# Varying a nanobody against phosphoribosylglycinamide formyltransferase

The target was phosphoribosylglycinamide formyltransferase, an enzyme of purine biosynthesis, from an unclassified Candidatus Omnitrophota organism.

Target sequence: MTKRSPVKLAVFCSGFGSNFQAILDAARRKKISARVALMVCDNPRAPALLRARRHRVPVVLVEPRLFKTRENYERFLGRILKNQEVDAVVLAGFMRIFSPVFIRAFRGRILNVHPSFLPRFKGARAIEDAFRAKAKETGVSVHLVTETVDAGPILLQRKVKILKTDTLKTLTAKIHKVEHQIYPLAIQQFIQRRGKNVKGRH

The site comprised a strand, V59 to V62, with its adjoining loops and helices carrying L49 to R53, L66, and F76 to Q84. The binder was a nanobody, numbered here sequentially rather than by an antibody scheme.

Starting nanobody: QVQLVESGGGLVQAEGSLRLSCLVSGDTFGNSDMGWYRQAPGKQREFVARIYLLNITLYADSVRGRFTISKDNSKKTLYLQMGSLQPEDTAVYYCRLFIGGYYWGQGTQVTVSS

Computed backbone of the complex, before any changes:
């Protein structure tokens, strides 16, 4: 039986980083068998950058505008992630859609959280769309990223009720609370599945 | 308190070389994104080079192959080796550190004569 170094995560953020914070808290409490090895950010004004500093997480701040193409940006990110021996990419409010270049390089190792019960309410306005549709429920879905947006294998989901008394603000708060609960759980399940798969090969 | 002090600028003829240095005070060196920027007369400050996580570098297209960014952790110093200098490289060169905020040096003038 061989002990392995902890799984290394790169967490990608563009904004507030509340899911990033939840992941950091879970890792510190040993609820995730992984280390947050770096935080990748495309926005020099992102509040999440302060969370990384407070937790002494190395930051890679790289603006896409420094590159002629999205693919060149993604190849550069790939070099950093490989140099740091990152095992999985965790999207936590990262506002860019990857091209096939990045997705193929990290196939099966990119996690995203989406604020609906997929396959319903795909897209960037999932919370608003569910609210405006007067849906009685929505949810949170954690999935692997593939070349098809919001359509990768589901790792974990949880339903969220939409009450007639809800506003868009209260619904959003409920969804974020569920995200903070299930994203760490889904990450841990992903890590456990990878361990079984690697050990069972041949 | 983070302070950045650039040095090594000056006047050089075209095709010449210079090495810029940026001494970083304080205990923030190491885990930070560091880079060089420049501002030519009448132009906006522009990206020149950055260094990430020891060995990964990024260069502006206009300097790729001519400039080399590096750092020495023991001396807390960031370097920019500039070769094959051209008049359009004339600018004030700034060192930048990012660690929870941006920290800039005062700049060092590089003037390339034809």
């Amino acid at each position: 039986m061989t002990k392995r170094s902890p799984v290394k995560l790169a967490v990608f953020c563009s904004g507030f980083g509340s899911n990033f914070q939840a992941i950091l808290d879970a890792a510190r409490r040993k609820k995730i068998s992984a280390r947050v090895a770096l935080m990748v950010c495309d926005n020099p004004r992102a509040p999440a950058l302060l969370r990384a500093r407070r937790h002494r997480v190395p930051v890679v701040l790289v603006e896409p505008r420094l590159f002629k193409t999205r693919e060149n940006y993604e190849r550069f990110l790939g070099r950093i992630l490989k140099n740091q021996e990152v095992d999985a990419v965790v999207l936590a409010g990262f506002m860019r859609i990857f091209s096939p270049v990045f997705i193929r390089a990290f196939r099966g190792r990119i996690l995203n959280v989406h604020p609906s019960f997929l396959p319903r309410f795909k897209g960037a306005r999932a919370i608003e769309d569910a609210f405006r549709a007067k849906a009685k429920e929505t949810g949170v879905s954690v999935h692997l990223v593939t070349e098809t947006v919001d359509a990768g294998p589901i790792l974990l989901q949880r339903k969220v009720k939409i009450l007639k008394t809800d506003t868009l603000k209260t619904l959003t708060a409920k969804i974020h609370k569920v995200e903070h609960q299930i994203y760490p759980l889904a990450i841990q399940q992903f890590i456990q599945r990878r361990g079984k798969n690697v050990k069972g090969r041949h | 308190q983070v302070q950045l002090v650039e040095s090594g600028g000056g006047l050089v003829q075209a095709e010449g070389s210079l090495r810029l240095s940026c001494l970083v005070s304080g205990d923030t060196f190491g885990n930070s994104d560091m880079g060089w920027y420049r501002q030519a007369p009448g132009k906006q400050r522009e990206f020149v080079a950055r260094i990430y996580l020891l060995n990964i570098t990024l260069y502006a297209d206009s300097v790729r192959g001519r400039f080399t960014i590096s750092k020495d952790n023991s001396k807390k110093t960031l370097y920019l080796q500039m070769g094959s200098l051209q008049p359009e490289d004339t600018a004030v060169y700034y060192c930048r550190l990012f660690i929870g905020g941006y920290y800039w040096g005062q700049g060092t003038q590089v003037t390339v004569s034809s």

Every structure and binding outcome here was computed, and none was measured. Each variant was built on the best design so far, the reference, and compared with it. Substituted residues always belong to the binder.

## F98->H/I99->Y/G100->F

In CDR3, F98 lay against target L49 and L61, I99 made a backbone hydrogen bond to R53, and G100 grazed L50 and R53. Carrying these substitutions, the binder was predicted to bind far more weakly than the reference. It could not be placed reliably on the target, so no contacts explained the loss and no single substitution could be blamed.

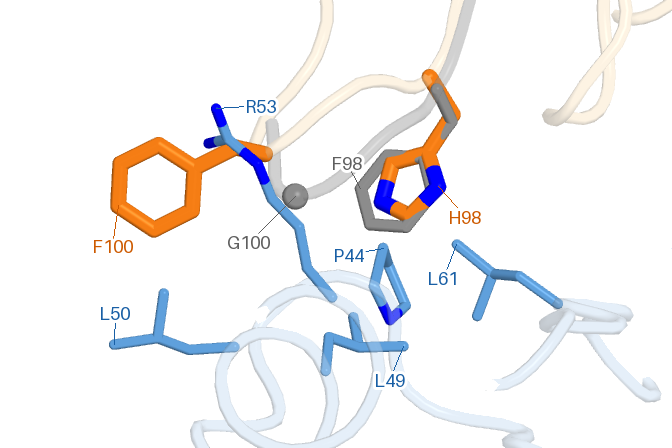
F98->H and G100->F near target L49, L50, R53 and L61, with old side chains gray, new ones orange and target residues blue. Throughout, dashed lines are the polar contacts of just the one model drawn; the discussion ignores those that don't recur across predictions.

## D33->Y/L58->V/I99->E

D33 in CDR1 only brushed target L61, L58 in CDR2 nestled against L66, F67 and F76, and I99 bonded to R53. After these changes, the model showed a large loss of affinity, again without a trustworthy pose. Shortening a leucine in a hydrophobic patch could have contributed, but the effects were inseparable.

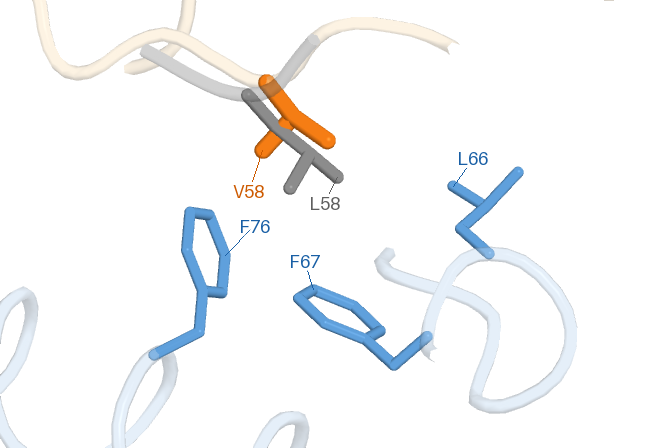
L58->V beside target L66, F67 and F76.

## D33->T

Here D33, at the margin of target L61, was changed alone. Binding rose, per the model, and this variant became the reference. T33 hydrogen-bonded to the backbone of target V59, and binder L54 gained contact with Q84. Removing a charge beside a hydrophobic strand probably helped, since carboxylates are costly to strip of water.

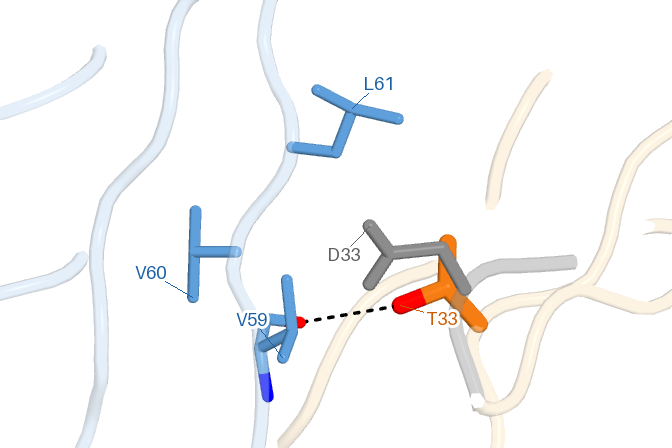
D33->T beside target V59, V60 and L61.

## G100->A/Y102->E

G100 skimmed target L49, L50 and R53, while Y102 rested on P44. With this pair, predicted binding was essentially unchanged, and the reference stayed. A100 met L49 and L50, and E102 traded the proline contact for a salt bridge to R45. Exposed salt bridges often yield little, though opposing effects could also have cancelled.

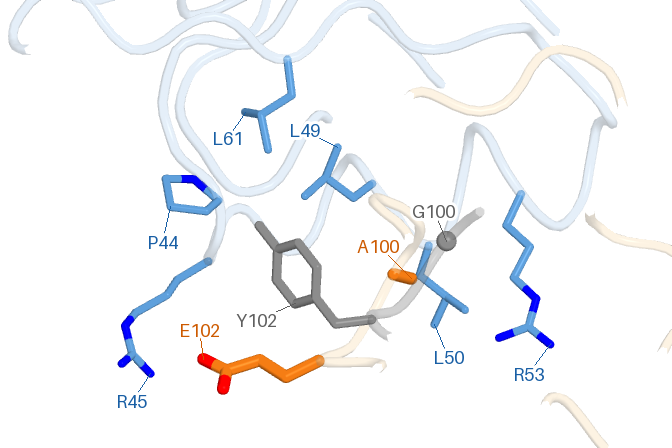
G100->A/Y102->E among target P44, R45, L49 and L50.

## N31->R/L54->G

N31 in CDR1 had no persistent partner, and L54 in CDR2 leaned on target N83 and Q84. The pair gave a large predicted gain in affinity and was carried forward.

R31 made a backbone-to-backbone hydrogen bond with target V59, despite bringing its positive charge near R56, while G54 hardly reached N83 and Q84. Binder T33 also paired with the V59 backbone, Y52 gained contact with L61, and I56 with R79. Glycine may have let the loops settle against the strand, but this variant could not apportion the credit.

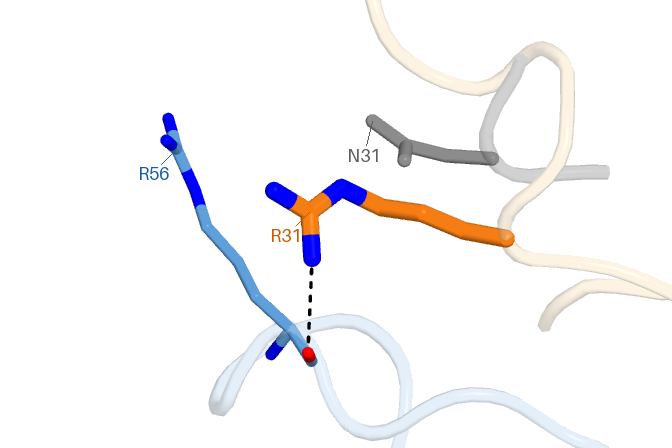
N31->R near target R56.

## T28->G/L53->I/I99->W

T28 had no lasting contact, L53 touched target L38, P58, V60 and Q84, and I99 lay against R53. Modelled binding rose with these substitutions, giving a new reference.

W99 spread across target R53, R56, V57 and V59, with a backbone hydrogen bond to R53. I53 kept only P58 and Q84, and G28 remained unengaged. Binder R31, F98 and Y102 picked up P58, L49 and P44, respectively, while T33 lost its backbone-to-backbone bond and I56 left R79. The broad indole, well suited to arginine and valine surfaces, was a plausible but unproven source of the gain.

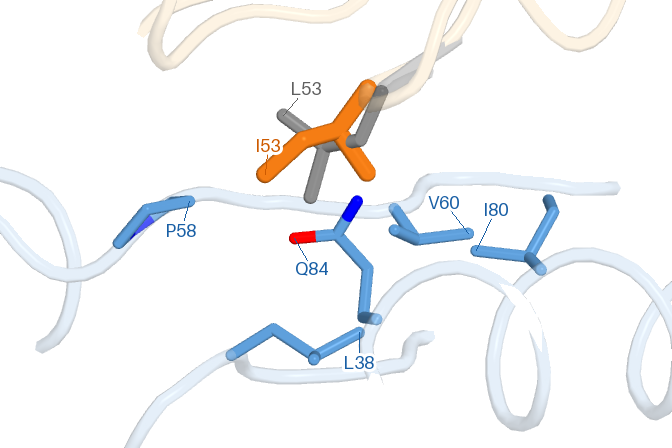
L53->I among target L38, P58, V60 and Q84.

## R31->Q/G54->R

R31 contacted target R56 and P58 and bonded to the backbones of R56 and V59, while G54 sat just off N83 and Q84. Carrying both substitutions, the binder was severely impaired in predicted binding. Q31 preserved the hydrogen bonds but lost P58, and R54 added packing and a hydrogen bond at N83. The contacts hardly accounted for so large a loss; crowding at position 54 was one possibility.

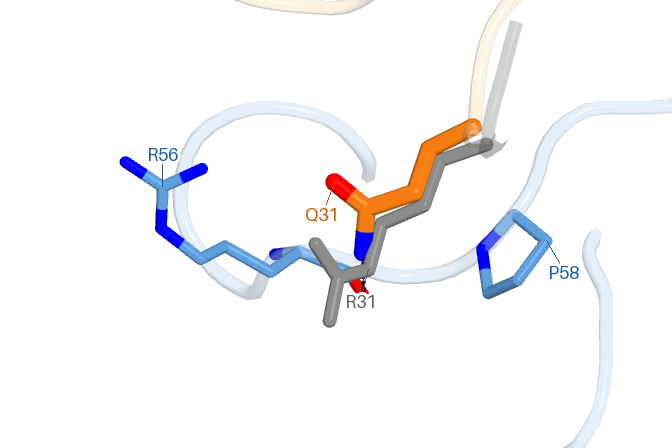
R31->Q beside target R56 and P58.

## D27->G/Y52->F/I53->V

D27 grazed target R53, and I53 touched P58 and Q84. Y52 lay among V60, L61, V62, F76 and I80, hydrogen-bonding to the L61 backbone. After these substitutions, computed affinity fell below that of the reference.

F52, lacking the hydroxyl, lost its bond and packing with L61, V53 lost P58, and G27 touched nothing consistently. Binder R31 and W99 also let go of P58 and V57, respectively. The missing hydroxyl was a likely contributor, though it was never tested alone.

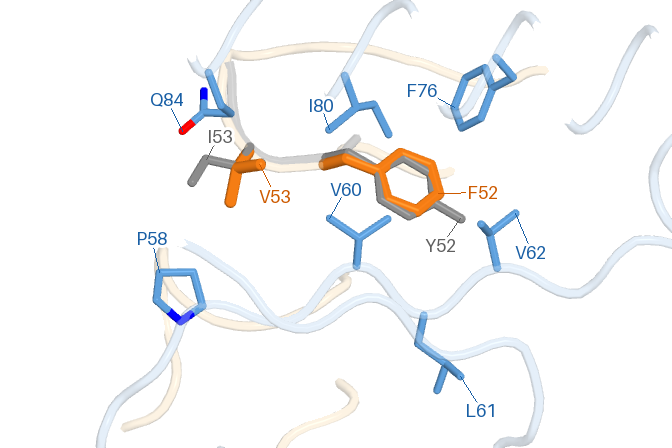
Y52->F/I53->V near target P58, V60, L61, F76 and Q84.

## G54->L

G54, only just in reach of target N83 and Q84, reverted to the starting leucine. Binding dropped sharply, per the model. Yet L54 packed against those residues, and binder I53 gained V60, so added contact did not mean a better design. This isolated change suggested that glycine allowed a backbone shape or close approach that leucine hindered.

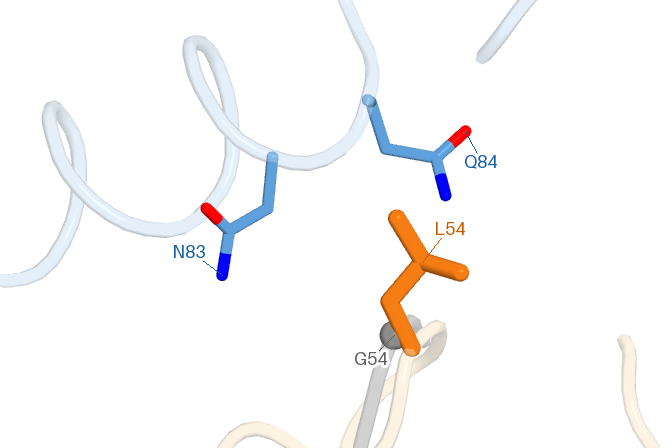
G54->L beside target N83 and Q84.

## L58->D

L58 covered the target patch of L66, F67 and F76. With aspartate there, predicted binding was weaker than the reference's. D58 made no stable contact, binder R31 lost P58, and T33 lost its bonds to V59 and L61. A short, charged side chain evidently could not cover this greasy surface, and the disturbance seemed to spread to CDR1.

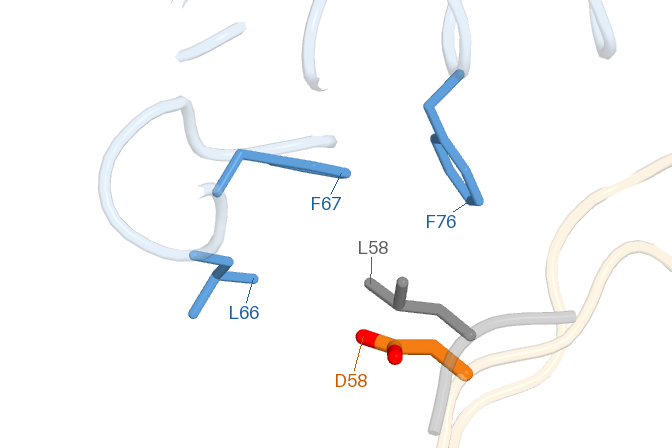
L58->D facing target L66, F67 and F76.

## G54->K

Lysine replaced the glycine bordering target N83 and Q84. The model showed a loss of affinity, though a smaller one than with leucine. K54 lay against N83 with no other contact changes, again pointing to a preference for glycine itself.

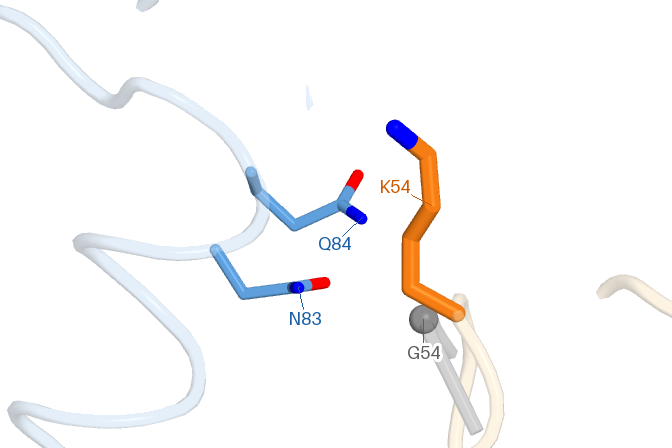
G54->K beside target N83 and Q84.

## T33->Y

T33 hydrogen-bonded to the backbone of target V59 and L61. With tyrosine, modelled binding held steady, and threonine was retained. Y33 packed against L61 instead, while binder S32 took up a bond to V59. Binder I53 gained L38, and both it and R31 lost P58. Threonine's bonds thus looked replaceable, consistent with the earlier gain coming from removal of aspartate.

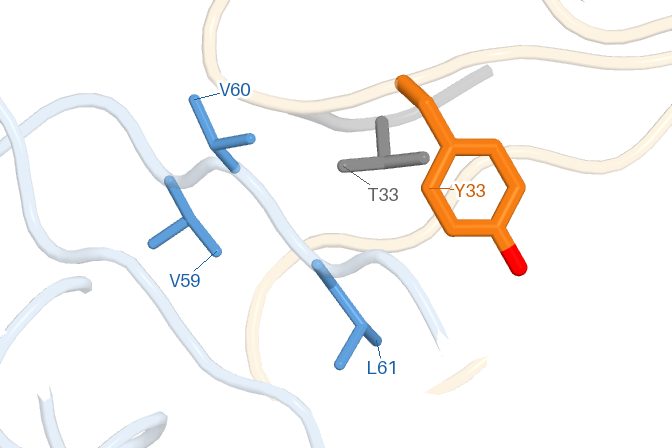
T33->Y along target V59, V60 and L61.

## R50->F/I56->P

In CDR2, R50 formed a salt bridge with target E63 and bonded to the L61 backbone, while I56 touched F76, I80 and N83. Carrying this pair, the binder was expected to bind less well than the reference.

F50 exchanged those polar interactions for contact with L66, and P56 lost N83. Binder R31 lost packing against R56 and P58, and T33 its bond to V59. Either the missing arginine or proline's constraint on the loop could have been responsible.

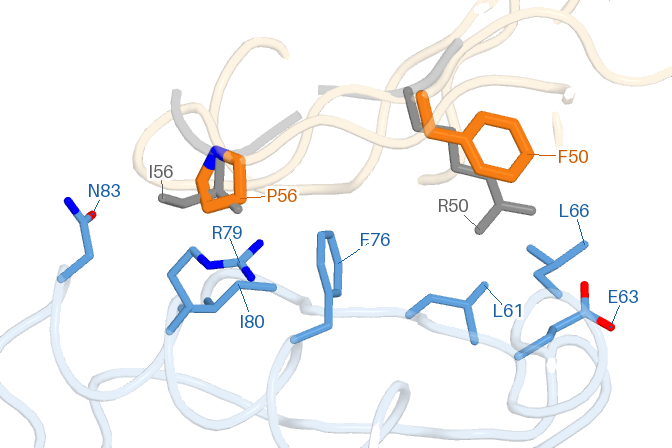
R50->F/I56->P near target L61, E63, L66, F76 and I80.

## S32->A/G54->F/W99->T

S32 brushed target V59, G54 bordered N83 and Q84, and W99 spanned R53, R56, V57 and V59. These substitutions brought a large loss in predicted affinity.

A32 disengaged and T99 scarcely reached R53, while F54 pressed against L38, I80 and Q84. Binder R31, Y52 and I53 lost P58, I80 and Q84, respectively. The phenylalanine may have displaced its neighbors, and giving up the tryptophan's surface probably added to the cost.

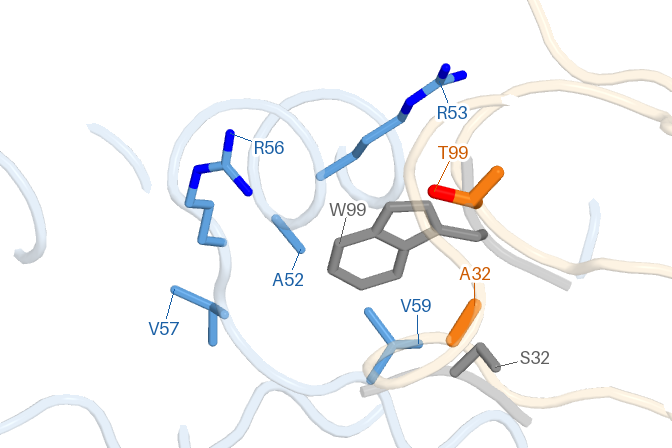
S32->A and W99->T near target R53, R56, V57 and V59.

## T33->L/F98->W/G100->Y

T33 bonded to target V59 and L61, F98 touched L49 and L61, and G100 skimmed L49, L50 and R53. Binding stayed about level, per the model, so the reference stood.

L33 rested on L61, W98 added V59, and Y100 reached L49, R53 and V59. However, binder R31 lost P58 and its V59 bond, and R50 lost its L61 bond. New packing may have offset lost hydrogen bonds.

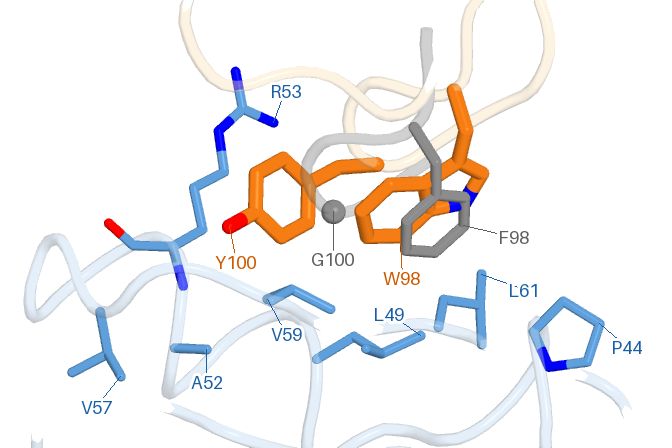
F98->W and G100->Y near target L49, R53, V59 and L61.

## G54->A/L58->R

G54 bordered target N83 and Q84, and L58 covered L66, F67 and F76. With these substitutions, the binder was greatly impaired in computed binding.

A54 touched Q84, and R58 kept the phenylalanines but lost L66. Binder I53 and I56 gained V60 and R79, respectively, but T33 and R50 lost their bonds to the strand. Both positions had resisted substitution before, so either could have driven the loss.

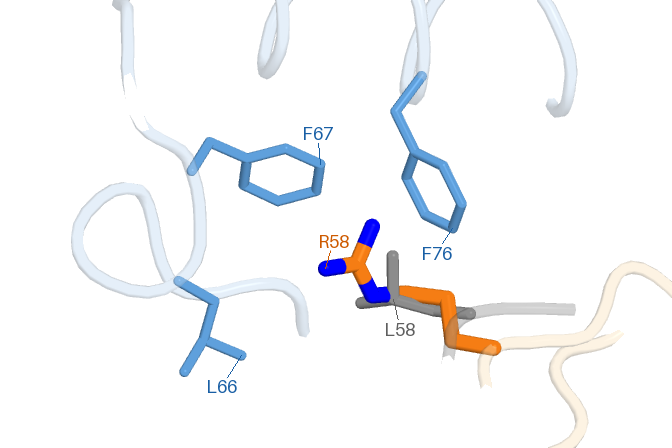
L58->R against target L66, F67 and F76.

## The resulting design

The best design carried T28->G/N31->R/D33->T/L53->I/L54->G/I99->W. It was predicted to bind far better than the starting nanobody, with a confidently modelled interface.

Final nanobody: QVQLVESGGGLVQAEGSLRLSCLVSGDGFGRSTMGWYRQAPGKQREFVARIYIGNITLYADSVRGRFTISKDNSKKTLYLQMGSLQPEDTAVYYCRLFWGGYYWGQGTQVTVSS

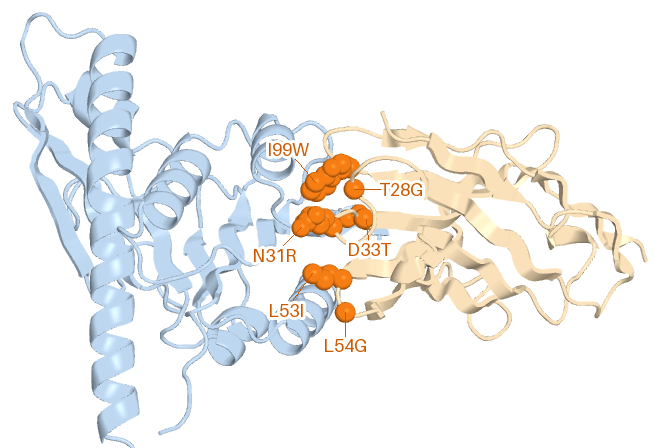
The final complex, with the target pale blue, the binder pale orange and side chains differing from the start as orange spheres.

## What this target wants

The predictions favored a binder that hydrogen-bonded to the target's backbone around V59 and L61 and covered the hydrophobic surfaces alongside. Binder R31, T33, R50 and Y52 supplied those bonds, with R50 also pairing with E63. Y52, I56 and L58 covered the face around F76, while F98 and W99 covered the side bearing L49 and R53.

The clearest preferences, backed by single substitutions, were glycine at binder position 54, leucine over aspartate at 58, and an uncharged residue at 33, where threonine and tyrosine served about equally. Arginine at 31 and 50, tyrosine at 52, isoleucine at 53 and 56, an aromatic at 98 and tryptophan at 99 had support only from combined changes. Positions 100 and 102 appeared more permissive.

The predictions argued against adding a side chain at 54, placing charge on the L66, F67 and F76 patch, and assuming that extra contacts would improve binding.